# Mutating a minibinder against glutathione-dependent formaldehyde-activating GFA

An arginine on a β-strand, with hydrophobic residues nearby and loops around it, marks the site studied here. The target is glutathione-dependent formaldehyde-activating GFA from Alphaproteobacteria, and the binder is a helical 92-residue miniprotein. All structures and effects on binding are computed, so they are plausible guesses rather than measurements.

Target sequence: MAAMGFRHQAETEIKDMPGANLITGGCLCGKRRYAFKGPPSHVGYCHCSMCRRATGGPFAVLVRTEKLSVQWSAPPALYRSSPIAVRGFCPDCGSPLFLQYDDDPRLRFTAGTLDRPDGLAPTDHYGVESRLPWDDSGPGLPAEETKERF

Starting design: NEFYELLKGFSKEELIEMAKEFFIEEGLIGENVEEVLRRNDEETARKILAFLYKAFAEYAEGEAEEEDKEAKKLLKKLDKLMKKAEKKLKKQ

This is the structural model for those sequences.
Amino acid sequence: MAAMGFRHQAETEIKDMPGANLITGGCLCGKRRYAFKGPPSHVGYCHCSMCRRATGGPFAVLVRTEKLSVQWSAPPALYRSSPIAVRGFCPDCGSPLFLQYDDDPRLRFTAGTLDRPDGLAPTDHYGVESRLPWDDSGPGLPAEETKERF
Amino acid sequence: NEFYELLKGFSKEELIEMAKEFFIEEGLIGENVEEVLRRNDEETARKILAFLYKAFAEYAEGEAEEEDKEAKKLLKKLDKLMKKAEKKLKKQ
């Protein structure tokens, strides 16, 4: 009874807030804007060295959504960052926008380029073998090393 | 973008006020959209705002086909906004 009622109530409440479910963002200069229907399928920390280099931060926070659901104001530029991944960015201002693995139908947007990131907290850590020793973000969350093989 | 054409009659300050009325007061986008518009020139701000209206209109139309009543309210607000924009262009 309670579990069934909870699931129905939660699903109804999510669907009754369609405006709050559209997630938007963009680059620093405004020339590359994106929008997609939320909620994202995952939000997580990525500590891998490539995410740090690509974003310039001590880690990335990546927000995952279906690639085909994303609307763009203009197409981003792409950089092949590894044999299995490309990264989207603004060619005019350099803002890193997303990570995409080959043959994956999902994109992983940089949380710092979202218009309203405050409601999308990460749930776990990935790539922790490269985590900076002075970083104490996201305490108590599940943690995992990278699994990519080249 | 049909929204872009309707927005040609607006100054940057008017574009910012439209965004505040539609997006911020309704809680659709955070208050940082105002800063995004302000830090860009008028033409870029117009393009940003036109993209946002288009994205929300398409989203709301999809949800309204599933009989979502909040999406129908959003479409009515969009329609009223666009009719005001059309009247402003014709009188300028």

At the start, the binder lays helix 4 across the target's strands, touching that arginine, Arg33, along with Leu22, Thr24 and Lys37.

## Round 1: G30E

The binder's loop residue Gly30 grazes target Arg116. With G30E, the design is likely a poorer binder than the running best, here the starting design. No reliable pose emerges, though the loop may need glycine's backbone freedom.

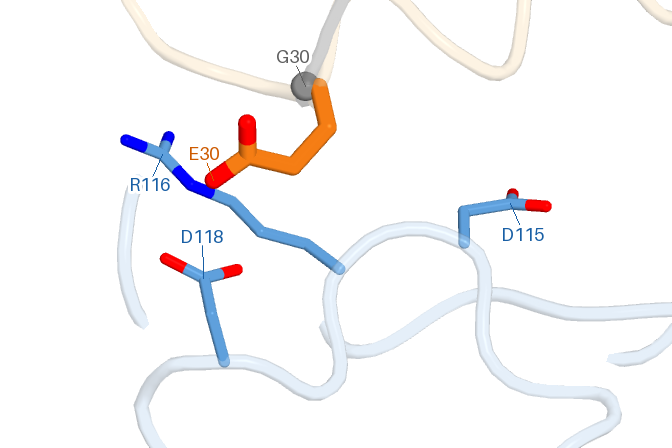
G30E near target Asp115, Arg116 and Asp118, with the old residue gray, the new one orange and the target's residues blue. Throughout, dashed lines are the polar contacts of just the one model drawn; the description keeps to bonds found in a majority of the models.

## Round 2: R39F

Arg39, on binder helix 3, hydrogen-bonds to the backbone of target Leu28. R39F greatly weakens predicted binding. The variant cannot be placed with certainty, but phenylalanine's inability to donate that bond is a plausible cause.

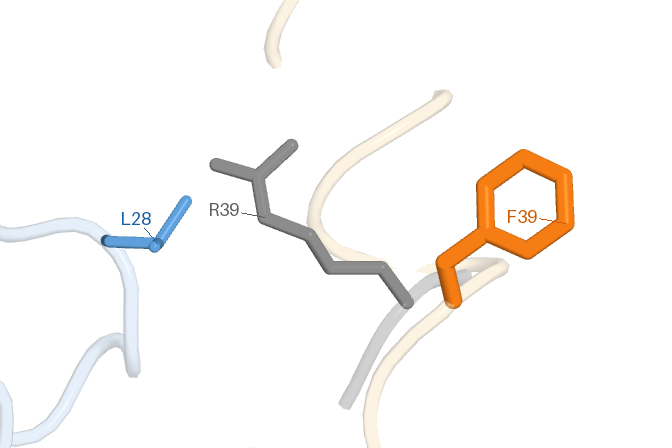
R39F beside target Leu28.

## Round 3: F51H

Phe51, on binder helix 4, nestles against target Arg33, Tyr34, Ala35, Gln71, Trp72 and Ser73. Given F51H, the variant is expected to fall far short of the running best. Its pose is unresolved; a smaller, more polar ring presumably fills this broad patch poorly.

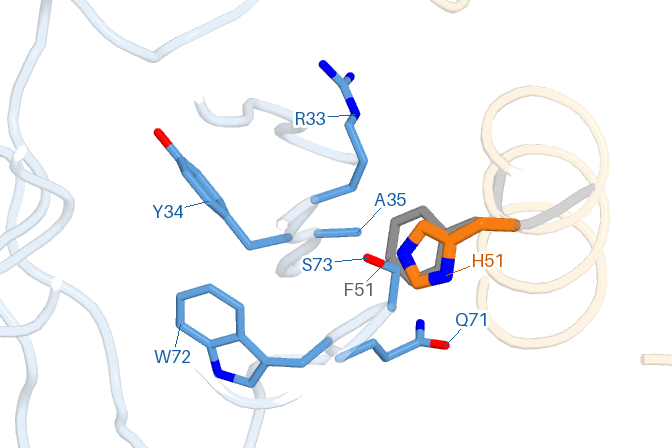
F51H among target Arg33, Tyr34, Ala35 and Trp72.

## Round 4: F51I

F51I puts a branched aliphatic side chain where the same binder ring meets the target's strand and loop. The prediction is a large regression from the running best, again without a dependable pose. Taken with histidine, this suggests that the patch needs a side chain both flat and hydrophobic.

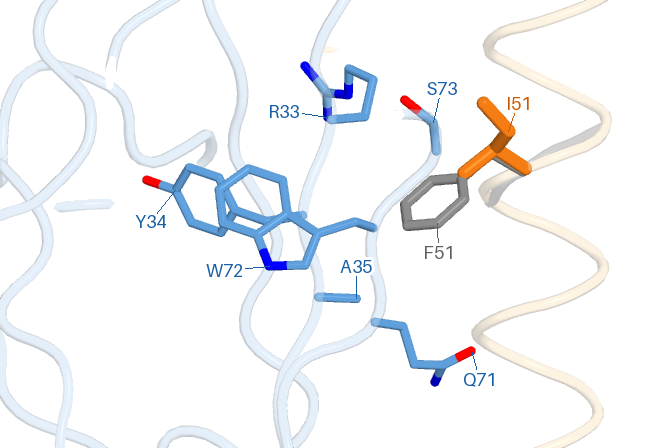
F51I among target Arg33, Tyr34, Ala35 and Trp72.

## Round 5: V33M

Val33, on binder helix 3, has no lasting target contact. V33M likely makes a better binder and becomes the running best. Methionine lightly touches target Arg33 and Asp115, so its longer reach may help. Elsewhere, binder Phe56 gains contact with target Thr24, while binder Tyr59 stops packing against target Pro18.

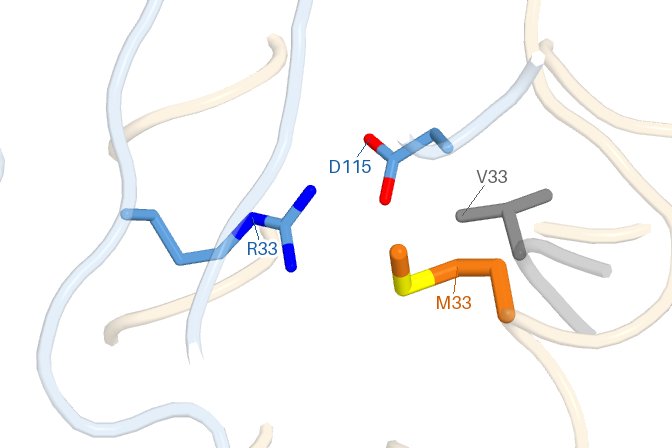
V33M near target Arg33 and Asp115.

## Round 6: I29V+E66K+L81M

The binder's loop residue Ile29 rests on target Asp115, while its Glu66 (helix 4) and Leu81 (helix 5) make no regular contact. I29V+E66K+L81M strengthens predicted binding, and all three mutations carry forward. Val29 skims target Thr24, Asp115 and Arg116, Met81 stays off the interface, and Lys66 sits near the similarly positive target Lys37. These contacts do not explain the gain, and no single mutation can take the credit.

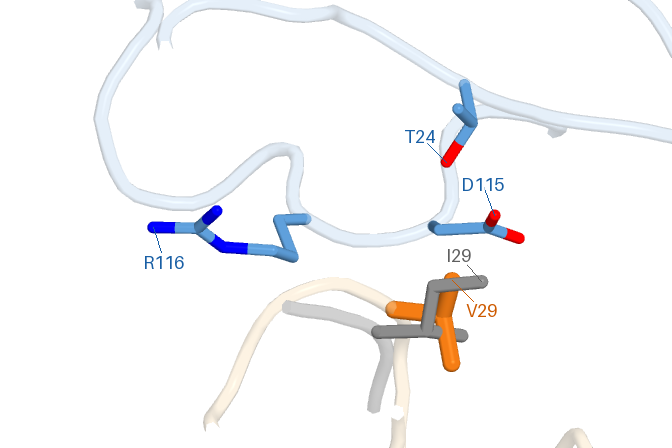
I29V near target Thr24, Asp115 and Arg116.

## Round 7: Y59V

Tyr59, on binder helix 4, now covers target Ala20, Asn21, Leu22 and Lys37. With Y59V, binding is expected to fall well below the running best. Valine reaches only Leu22, suggesting that the ring's breadth is needed to span this surface.

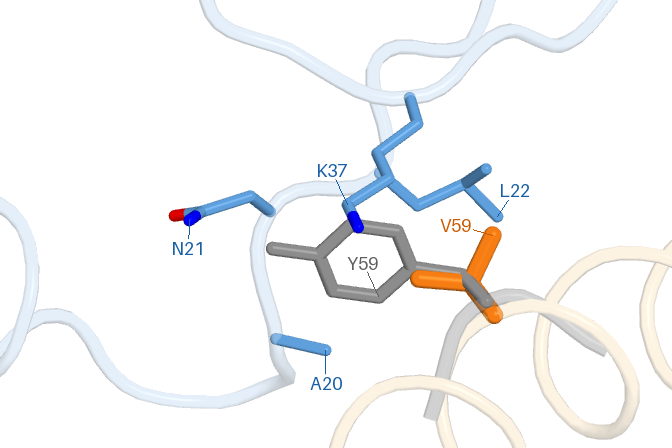
Y59V against target Ala20, Asn21, Leu22 and Lys37.

## Round 8: L52D

Leu52, on binder helix 4, only brushes target Arg33. L52D registers as a predicted improvement and joins the running best. Asp52 forms a salt bridge with Arg33, and that charge pairing probably offers more than a marginal hydrophobic contact.

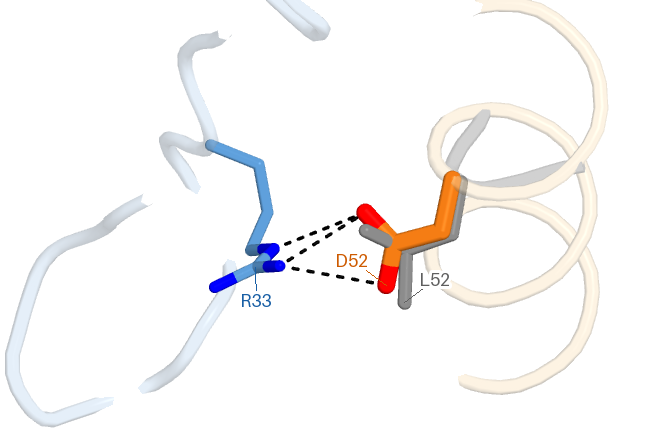
L52D beside target Arg33.

## Round 9: T44E

Thr44, on binder helix 4, lies against target Lys31. T44E is likely on par with the running best and is not kept. Glutamate touches the lysine without forming a salt bridge, which may be why the charge adds nothing. Binder Asn40 gains a hydrogen bond to Lys31, with no evident net benefit.

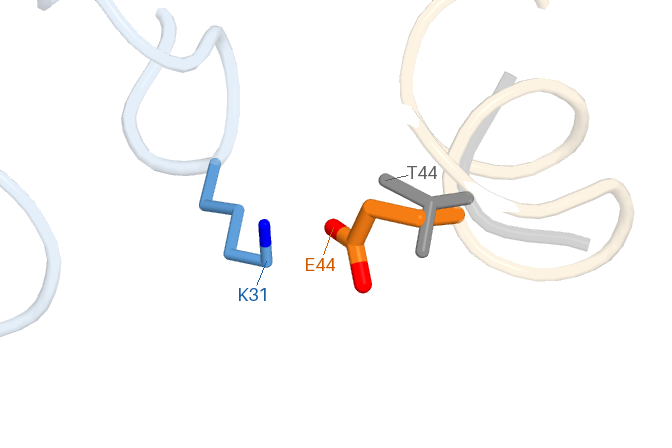
T44E beside target Lys31.

## Round 10: F56H

Phe56, on binder helix 4, sits over target Leu22 and Thr24. F56H leaves modelled binding about unchanged, so phenylalanine stays. Histidine keeps only the Leu22 contact. Meanwhile, binder Leu28 gains a backbone hydrogen bond to target Thr24, and binder Asp52 approaches the negative target Asp115. These gains and losses may cancel.

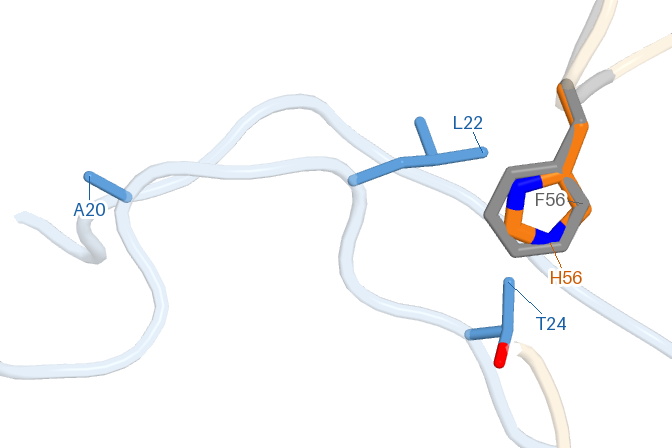
F56H near target Ala20, Leu22 and Thr24.

## Round 11: Y59F+E63D+E70D

Binder Tyr59 contacts target Asn21, Leu22 and Lys37, and Glu63, a helical turn along, forms a salt bridge with that lysine. Glu70, on binder helix 5, grazes target Pro18. Given Y59F+E63D+E70D, the variant is expected to fall short of the running best. All those contacts persist, and Phe59 adds target Gly19, so the cause is unclear. The missing hydroxyl or the shorter acids could contribute.

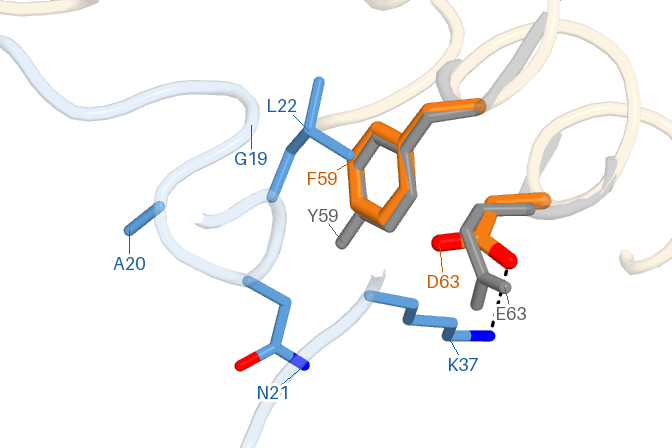
Y59F+E63D near target Gly19, Asn21, Leu22 and Lys37.

## Round 12: V29L+I48D+E70W

Ile48, on binder helix 4, presses against target Gly30 and Arg33. Binder Val29 skims target Thr24, Arg33 and Asp115, as binder Glu70 does target Pro18. V29L+I48D+E70W comes out as a large computed regression.

The binder shifts: its Trp70 meets target Ile14 and Met17, its Leu28 also reaches Ile14, and its Leu29 adds a light touch on target Arg116. Asp48 keeps Arg33, without a salt bridge, but loses Gly30. Putting a charge in a packing position may be costly, though the mutations cannot be separated.

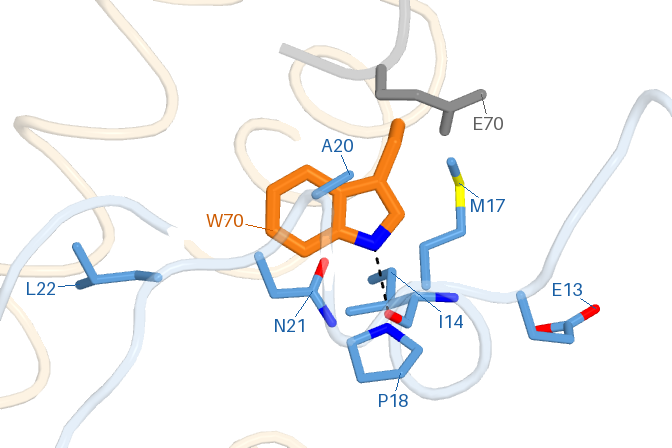
E70W near target Ile14, Met17 and Pro18.

## Round 13: A55T+E58N+L74V

On binder helix 4, Ala55 lightly touches target Leu22, Ala35 and Gln71, and its neighbour Glu58 brushes Gln71. Leu74, on binder helix 5, has no persistent contact. A55T+E58N+L74V likely gives a much poorer binder than the running best. Thr55 presses on Ala35 and Gln71, and binder Phe51 loses Ala35, while contacts at the other two positions are unchanged. Threonine may crowd Phe51, but its effect is not isolated.

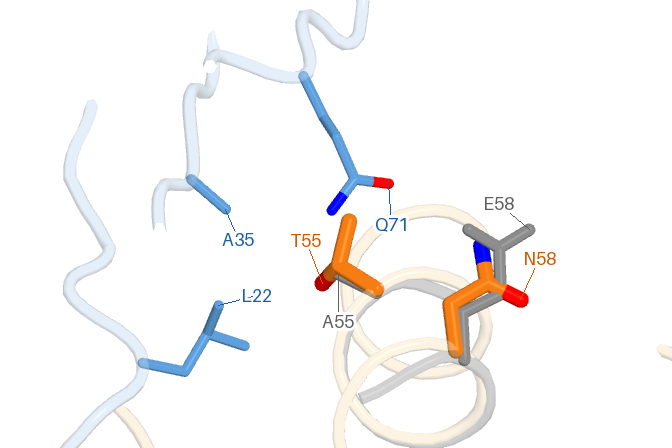
A55T+E58N near target Leu22, Ala35 and Gln71.

## Round 14: E31D

Glu31, on binder helix 3, makes no sustained contact with the target. E31D sharply weakens predicted binding and leaves no trustworthy pose. Contacts offer no explanation, although aspartate's lower helix propensity might unsettle the binder locally.

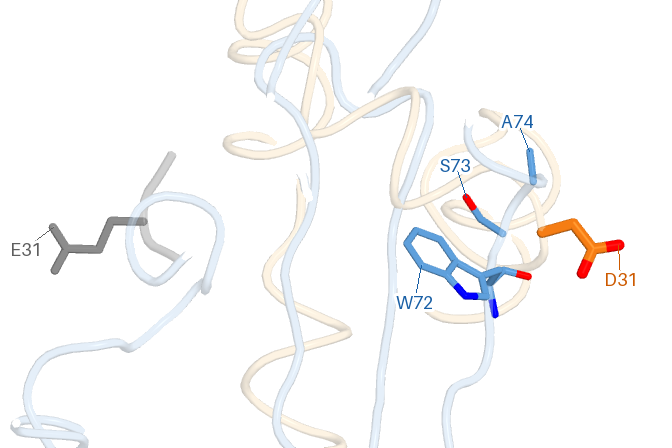
E31D with target Trp72, Ser73 and Ala74.

## Round 15: N40D+T44R+E63D

The binder's loop residue Asn40 hydrogen-bonds to the backbone of target Cys29, while its Thr44 and Glu63 meet target Lys31 and Lys37, respectively. Given N40D+T44R+E63D, the variant is expected to trail the running best by a wide margin. Its placement is uncertain. Asp40 lacks asparagine's donor group, Arg44 could repel Lys31, and Asp63 has less reach, so any of them might contribute.

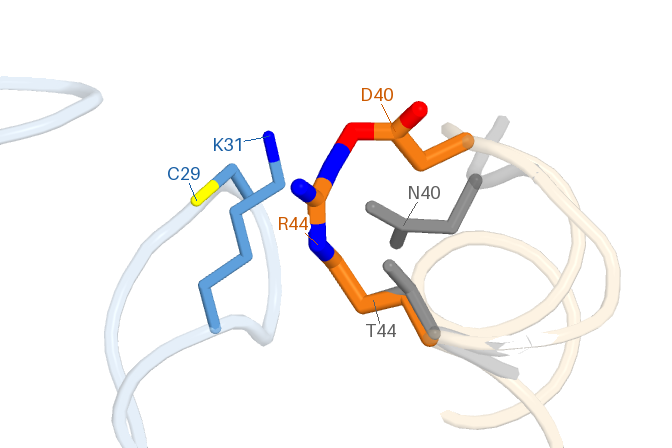
N40D+T44R near target Cys29 and Lys31.

## Round 16: A55W

A55W puts an indole ring where binder Ala55 just reaches target Leu22, Ala35 and Gln71. The prediction is a steep regression from the running best, with no settled pose. Together with the threonine variant, this suggests there is little room here.

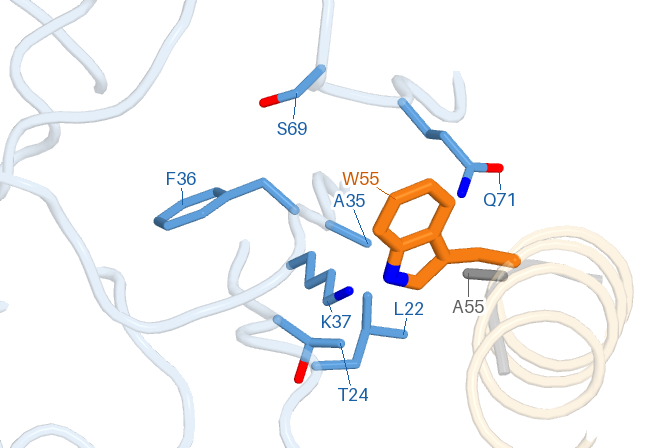
A55W among target Leu22, Ala35, Lys37 and Gln71.

## The resulting design

The overall best comes from round 8 and carries I29V+V33M+L52D+E66K+L81M. It is predicted to bind far better than the start, through a confidently modelled interface.

Final design: NEFYELLKGFSKEELIEMAKEFFIEEGLVGENMEEVLRRNDEETARKILAFDYKAFAEYAEGEAEKEDKEAKKLLKKLDKMMKKAEKKLKKQ

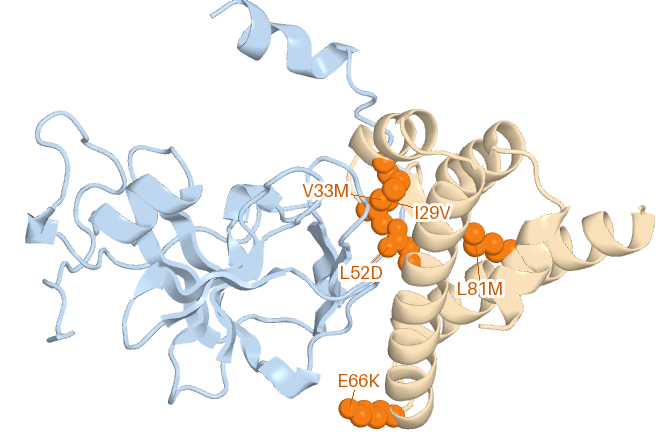
The final complex, with the target pale blue, the binder pale orange and side chains that differ from the start as orange spheres.

## What this target wants

The predictions favor an interface carried by binder helix 4. They call for phenylalanine at position 51, between the target's Arg33 strand and Trp72 loop, and a broad ring such as tyrosine at 59, over target Leu22 and Lys37. Aspartate at 52 suits target Arg33, as does the long methionine at binder position 33.

The best design also keeps its hydrophobic Ile48, the salt bridge from its Glu63 to target Lys37, and hydrogen bonds from its Gly27 and Asn40 to target Arg116 and Cys29, though none is tested alone. Binder position 44 tolerates glutamate and 56 tolerates histidine, without predicted gain.

The predictions argue against shrinking the rings at 51 and 59 or adding bulk at 55. They also favor keeping binder Gly30, Glu31 and Arg39, where the one substitution tried at each lowers expected binding even though none is a main contact in the final complex.